A minibinder against a MOSC domain-containing protein from Burkholderiales

Target sequence: MAVIRALFVYPVKSCGAIALDRAQLDAKGLPWDRHWMVVDESGRFVSQREIAAMARIVPAFVEHGVRLTMTGADAPLDLSFTPRGNEARVQVTVWKDTFEALDEGDEAAQWFSQALGVAVRLVRFAPDVTRLASKTWTNDEDVPTQFADGFPLLVTSEASLADLNARLAAKGASPVPMSRFRPNIVVDGSDAFDEDFIDTLSIDGSDIVLRFAKPCARCPITTIDQRTGERDAQWPAEPLDTLAVFRADPRVDGGLTFGQNAMVVAGAGERLAVGAQAQWEYRFEE

Starting binder, 66 residues: MLFKQLLRLYDEIIPEGEEPTPETLEEFAKKAEKVGKELGLPDVPAAFYIAQVVKLREKKEKAKKQ

Predicted starting complex, target first:
Amino acid sequence: MAVIRALFVYPVKSCGAIALDRAQLDAKGLPWDRHWMVVDESGRFVSQREIAAMARIVPAFVEHGVRLTMTGADAPLDLSFTPRGNEARVQVTVWKDTFEALDEGDEAAQWFSQALGVAVRLVRFAPDVTRLASKTWTNDEDVPTQFADGFPLLVTSEASLADLNARLAAKGASPVPMSRFRPNIVVDGSDAFDEDFIDTLSIDGSDIVLRFAKPCARCPITTIDQRTGERDAQWPAEPLDTLAVFRADPRVDGGLTFGQNAMVVAGAGERLAVGAQAQWEYRFEE
Amino acid sequence: MLFKQLLRLYDEIIPEGEEPTPETLEEFAKKAEKVGKELGLPDVPAAFYIAQVVKLREKKEKAKKQ
Repeated sequence: MAVIRALFVYPVKSCGAIALDRAQLDAKGLPWDRHWMVVDESGRFVSQREIAAMARIVPAFVEHGVRLTMTGADAPLDLSFTPRGNEARVQVTVWKDTFEALDEGDEAAQWFSQALGVAVRLVRFAPDVTRLASKTWTNDEDVPTQFADGFPLLVTSEASLADLNARLAAKGASPVPMSRFRPNIVVDGSDAFDEDFIDTLSIDGSDIVLRFAKPCARCPITTIDQRTGERDAQWPAEPLDTLAVFRADPRVDGGLTFGQNAMVVAGAGERLAVGAQAQWEYRFEE
Repeated sequence: MLFKQLLRLYDEIIPEGEEPTPETLEEFAKKAEKVGKELGLPDVPAAFYIAQVVKLREKKEKAKKQ
């Protein structure tokens, strides 16, 4: 038996989180998750790997959109849920995927360029574009996402974090918070790293079923404090150094894994809530 | 699904209650690598497949006792 402990969305890729008590789930994941993305002049995405300060850009939902703030910025930036209808269409690249997106305009570009200290622009995901997760991992099912790395949802486990933090403590390192892993859904009630062997998660009292499709390889963004944008002075590569001891996975080219990329297989349109109970099915069940 | 297929294959070659032998592990390894290749995975060592399937079978056995 599992329980949902937390829900998060990240409206702008690589920027701060909004914690949610409940959210309507759709095939593209949680509402507004990675709906906007910062790009350079060539249309390639910019992330905390290049600019750790992106962690300090704090989103909040407001009546008709998302308000972004950052300590040191002169004013907030308001992004509307509704596109203007006249946005320039631009080619953008996320990893190996190239597709069109809508340019958010000069006000947003100025705001982000000043906030980050480099020339960048902001784009939003176009409503008429389809971007799919890799078919290798979805049993040939079409799994749409927006600007996420590859899947619409990342699920992490409190038990897995506790195991990792015990290993960190054993070497004298400080614990890391779950925010290092930037999950959409945090679950509890499993053994540590059981998510490696879970096929589906079914939410009690609903038709919602999530499939755990692909182990999530972690990148250096996990070494960045998501509140401050800084790395630990004594342990600047944690938690990756500790994950390297036991989490390298050849299915993802030796990537250091924490959490599972997930997809919605039933119950799109229904609400998911913190505190909901859920049933998982291991990969040995028919 | 990769691990559902691999678990069935392992159970056929090394049924519950039987200890693996070098010969049965080699048979499983060859077939497991073929399944992974057919699904488009990178070159995954057979030892990884064996380790994961053994853990999965152990969890299946634990679930039966509960």

At the starting site, binder helix 3 lies against target F197 and F284, with binder K59 forming salt bridges to target D191 and D194. Binder F48 and the loop before helix 3 rest on a target loop around P250 and R251, while helix 1 reaches the target's C-terminal end. All structures and outcomes here are computed, and none comes from an assay.

Variant 1. With L7F+F48A+K55F, affinity for the target is predicted to decrease. In the starting design, binder L7 touches target F284, F48 covers target D249, P250 and R251, and K55 lies against target F197. The variant cannot be placed reliably, so its contacts are unknown. Removing the F48 ring is a plausible cost, but the mutations cannot be separated.

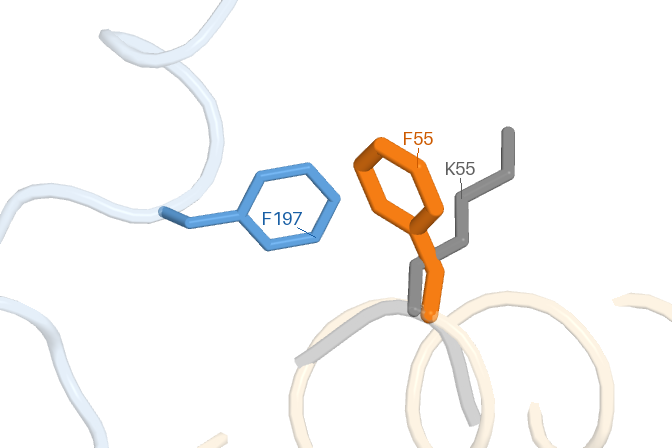
K55F near target F197, with the variant laid onto the earlier pose, the old side chain gray, the new one orange and target residues blue. Throughout, dashed lines are the polar contacts of just the one model drawn; the description keeps to bonds found in a majority of the models.

Variant 2. Introducing F3M+K34E+V44L lowers the predicted affinity. Beforehand, binder F3 meets target R251 and R283, V44 meets target P250 and R251, and K34 in helix 2 has no stable partner. No dependable binding mode emerges. Methionine may fit against the arginines less well than a flat ring, or leucine may crowd the target loop.

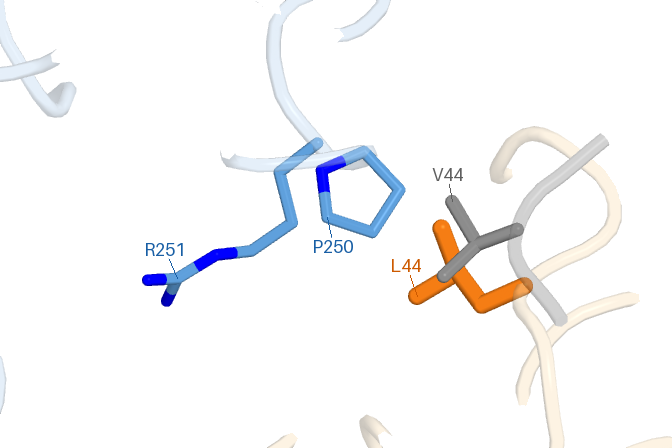
V44L beside target P250 and R251.

Variant 3. For F3Y+K34E+V44L, the computed effect on binding is unfavorable. The placement is again uncertain. Tyrosine keeps a ring where binder F3 meets target R251 and R283, yet does not rescue the combination. This casts suspicion on the shared K34E+V44L, although both replacements of F3 could also be harmful.

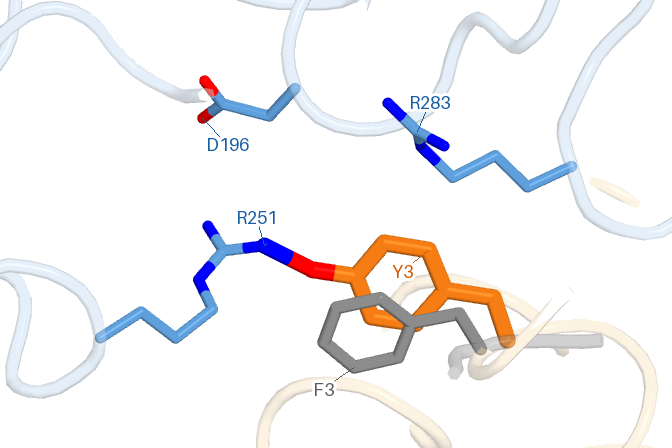
F3Y with target D196, R251 and R283.

Variant 4. The T24Q+L41F+Q52Y mutant is expected to bind more tightly than the running best, and replaces it. Binder Q52 touches only target F197, whereas Y52 also lies against D196 and hydrogen-bonds to its backbone and to R283. Binder F41 extends the leucine's contact with target W137 to T136, and position 24 stays off the interface. Binder K59 gains target Y282, while P42 leaves target R251. Tyrosine's pairing of a ring with a hydroxyl plausibly suits this mixed aromatic and polar patch, though its contribution is not isolated.

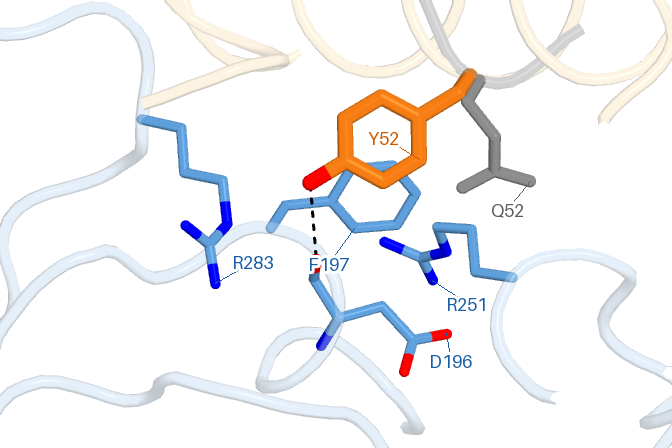
Q52Y among target D196, F197, R251 and R283.

Variant 5. Applied to the running best, R8Q+F41E is predicted to be strongly detrimental to binding. Binder R8 only grazes target E286, while F41 rests on target T136 and W137. The variant has no trustworthy placement. Exchanging a ring for a carboxylate probably sacrifices nonpolar packing, and both mutations make the binder more negative near a site with several acidic residues.

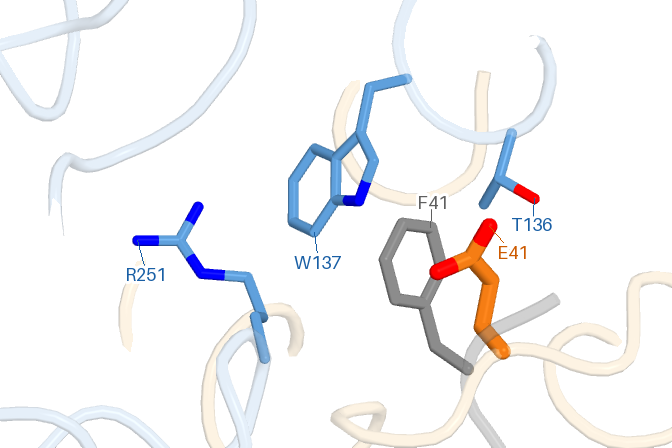
F41E, laid onto the earlier pose, with target T136, W137 and R251.

Variant 6. With M1F+F48L+A63Y, affinity is expected to fall sharply. In the running best, binder M1 touches target N139, and F48 and A63 sit at the positions that initially face the target's P250 loop and F284. The new contacts cannot be established. Leucine may cover the loop less fully, or tyrosine may be too bulky for the alanine's place.

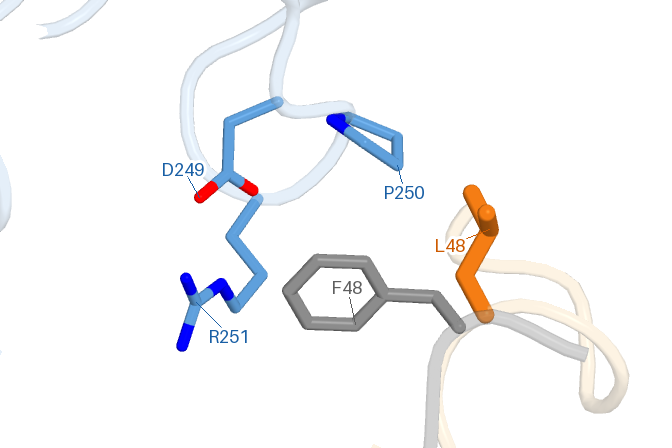
F48L beside target D249, P250 and R251.

Variant 7. Introducing I14V+I50V+A51E greatly increases the predicted affinity, and all three mutations are carried forward. Binder A51 has no stable partner, but E51 forms a salt bridge with target R167 and lies against F246. The binder shifts: its L2 and F41 reach target P250, K4 trades target D199 and R283 for E286, and M1 leaves target N139. The new charge pair is the most visible explanation. Positions 14 and 50 make no lasting contact before or after, but their smaller side chains could assist the shift.

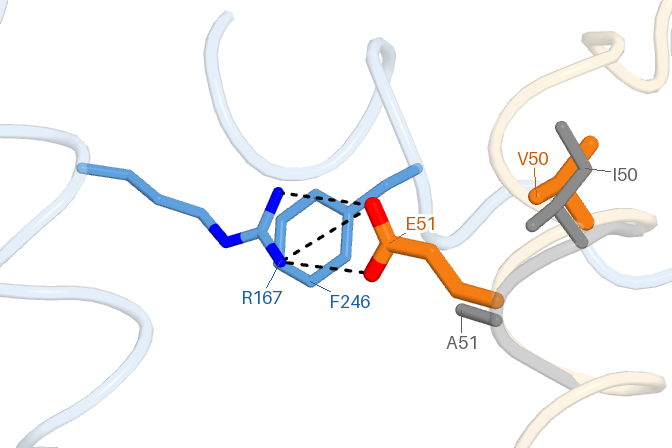
A51E and I50V with target R167 and F246, the old binder laid onto the new pose.

Variant 8. The F41L+D43V+L56Q mutant is expected to bind far more weakly than the running best. Binder L41 still meets target P250, Q56 still meets target F197 and F284, and V43 loses a marginal contact with target A248. Despite some added contacts elsewhere, binder Y52 loses the hydrogen bond it now makes to target R251, and P45 leaves target A248. That lost bond, or a polar amide between aromatic rings, may account for the drop.

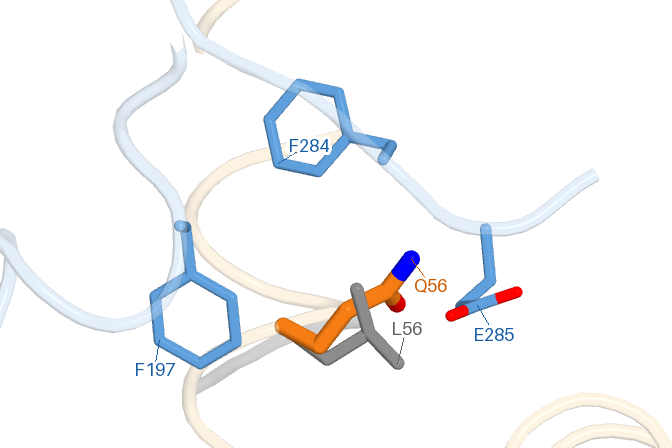
L56Q with target F197, F284 and E285.

Variant 9. Applied to the running best, K4Y+Y52E+L56R is predicted to be highly detrimental to binding. It replaces binder K4, next to target E286, together with Y52 and L56, which between them cover target D196, F197, R251 and F284. No reliable complex results. Glutamate may be repelled by target D196, and arginine probably suits the phenylalanine patch less well than leucine.

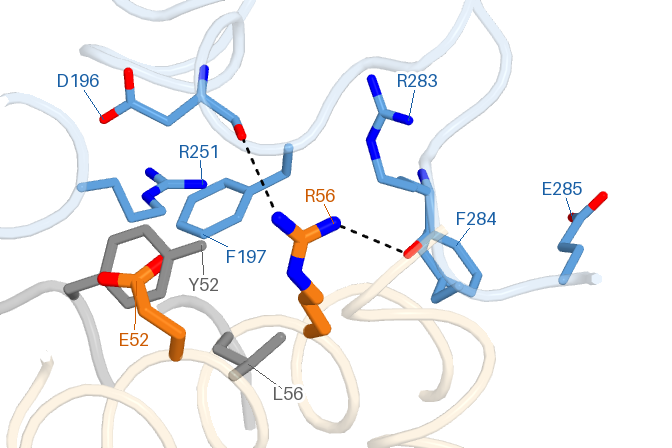
L56R and Y52E with target D196, F197, R251, R283, F284 and E285.

Variant 10. For D11S+L39M, the computed effect on binding is favorable, and the variant becomes the running best. Neither binder position, 11 in helix 1 or 39 in helix 2, touches the target consistently before or after. The contacts do not explain the gain.

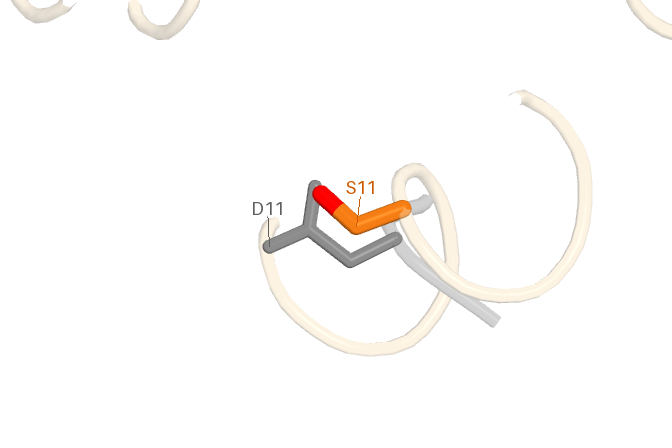
D11S, with no target residue close enough to be drawn.

Variant 11. With A29G+K34E+D43S, affinity is predicted to increase, and the mutations are kept. Binder positions 29 and 34 remain off the interface, and S43 gives up the aspartate's faint contact with target A248. Binder P42 gains target D253 and Y49 gains target P250, which binder F3 releases. Both gains also occur in variant 8, so they are an incomplete explanation. K34E, present in variants 2 and 3, is evidently tolerable in this setting.

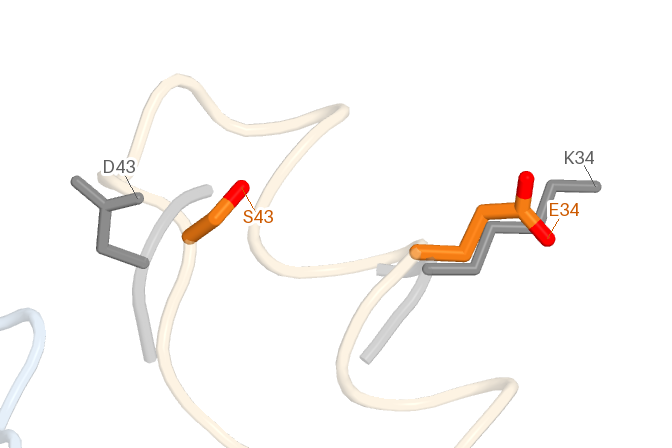
D43S and K34E, with no target residue near enough to show.

Variant 12. Introducing L7Y+Y49L+L56I greatly reduces the predicted affinity. Binder Y7 reaches target F284, where L7 no longer has a contact, and I56 adds target R283 to F197 and F284. However, L49 loses target P250. The binder shifts, making other contacts but detaching its F41, P42 and V44 from target P250, D253 and A248, respectively. The gains around target F284 apparently cannot repay these losses.

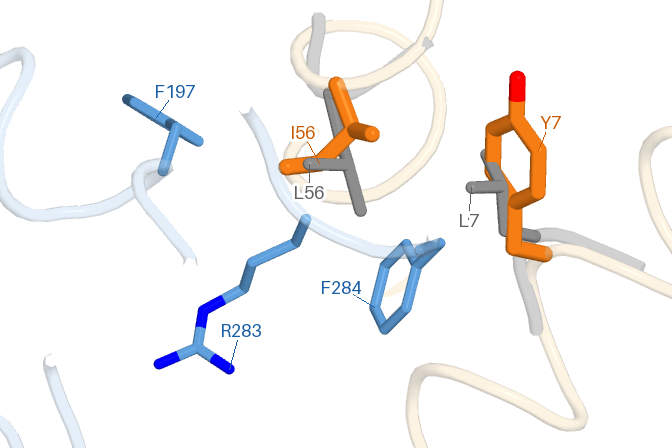
L56I and L7Y with target F197, R283 and F284, the old binder laid onto the new pose.

Variant 13. For L2K+V44A+E51K, the modelled effect on binding is strongly unfavorable. Binder K2 loses target P250, and the shorter A44 keeps P250 but loses A248. Binder K51 retains neither the salt bridge to target R167 nor the contact with F246, and the binder moves. Charge reversal opposite an arginine is a likely cause, consistent with variant 7, though reduced packing on the target loop may contribute.

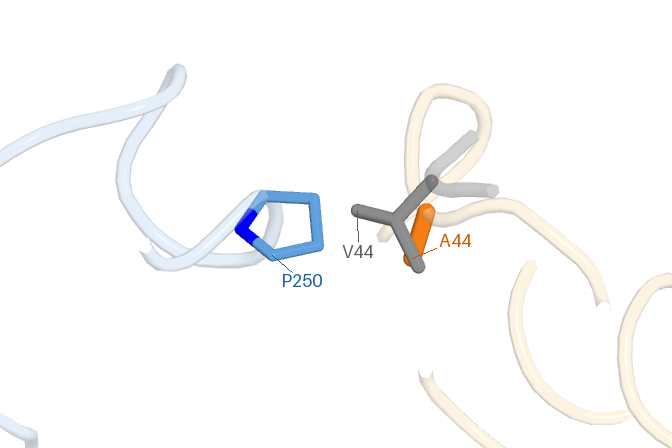
V44A beside target P250, the old binder laid onto the new pose.

Variant 14. The P42A+Y52F+L56I mutant is expected to bind much less tightly than the running best. Binder A42 loses the proline's contacts with target P250 and D253. Binder F52 keeps the tyrosine's neighbors but, lacking the hydroxyl, cannot hydrogen-bond to target R251, while I56 still meets target F197 and F284. Binder Y49 also leaves target P250. A new salt bridge from binder K55 to target D194 does not appear to compensate.

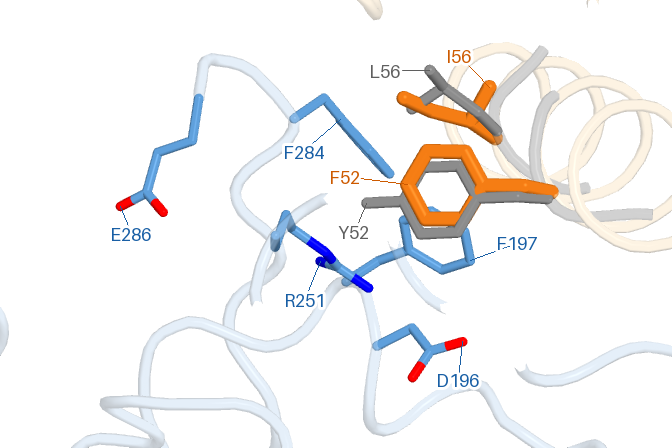
Y52F and L56I with target D196, F197, R251, F284 and E286.

Variant 15. Applied to the running best, F3Y+V44F+K60L is predicted to be very detrimental to binding. Beforehand, binder F3 contacts target R251 and E286, V44 fits against target A248 and P250, and K60 lies along target F284. The variant's position is unresolved. A phenyl ring may overfill the valine's space, but the other mutations cannot be excluded.

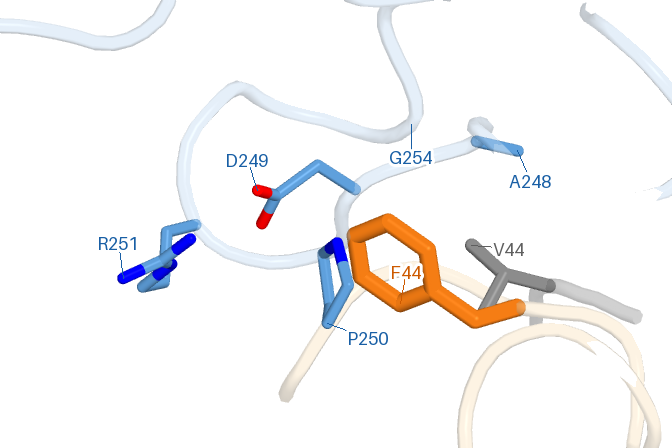
V44F, laid onto the earlier pose, with target A248, D249, P250, R251 and G254.

Variant 16. With L56V+K59R, affinity is expected to decrease steeply. Binder V56 still touches target F197 and F284. Binder R59 keeps the salt bridges to target D191 and D194 and the contact with F284, and adds a hydrogen bond to Y282. However, binder Y52 loses both its packing and its hydrogen bond with target R251, suggesting that even conservative mutations can disturb a neighbor at a cost exceeding their local gains.

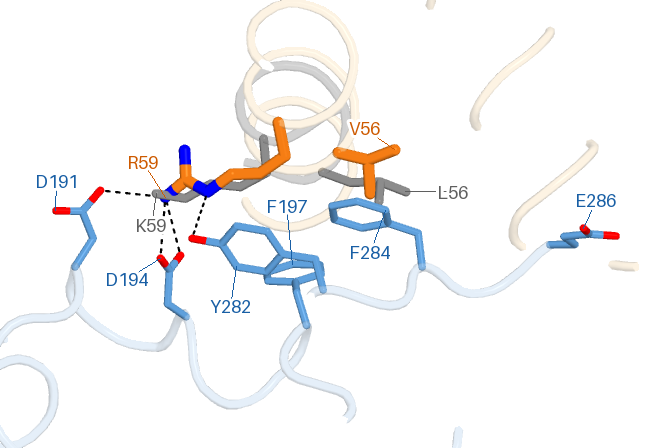
K59R and L56V with target D191, D194, F197, Y282, F284 and E286.

The best design overall is variant 11, with a confidently modelled interface and predicted binding far better than that of the start. It accumulates T24Q+L41F+Q52Y, I14V+I50V+A51E, D11S+L39M and A29G+K34E+D43S.

Final sequence: MLFKQLLRLYSEIVPEGEEPTPEQLEEFGKKAEEVGKEMGFPSVPAAFYVEYVVKLREKKEKAKKQ

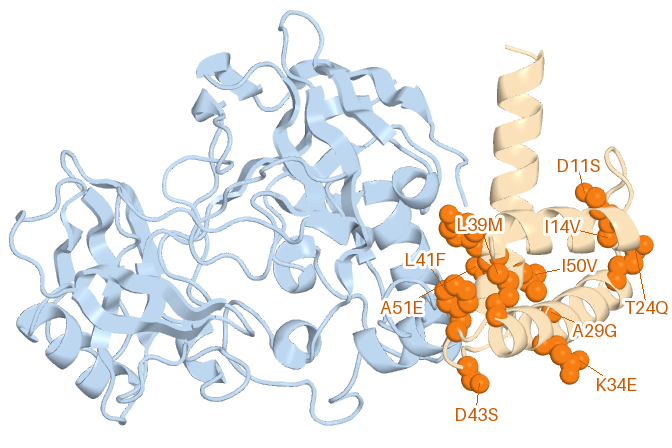
The final complex, with the target pale blue, the binder pale orange and side chains that differ from the start as orange spheres.

The predictions favor an interface carried by binder helix 3, although every preference is inferred from grouped mutations. They favor glutamate at 51 to pair with target R167 beside F246, and tyrosine at 52 to cover target D196 and F197 while hydrogen-bonding to R251. That bond is lost in variants 8, 14 and 16, all predicted to bind far worse. Leucine at 56 suits target F197 and F284, and lysine at 59 complements target D191 and D194. The target segment from F246 to P250 favors nonpolar cover, supplied by binder F48 and, around P250, by L2, F41, P42, V44 and Y49.

The predictions disfavor combinations that put a positive charge at binder position 51, remove the ring at 48 or the hydroxyl at 52, or change the size of V44. Every variant replacing L56 fares much worse, even with isoleucine or valine. Positions off the interface can still improve predicted binding, whereas extra contacts tend not to help when they come at the expense of those with target R167, P250 or R251.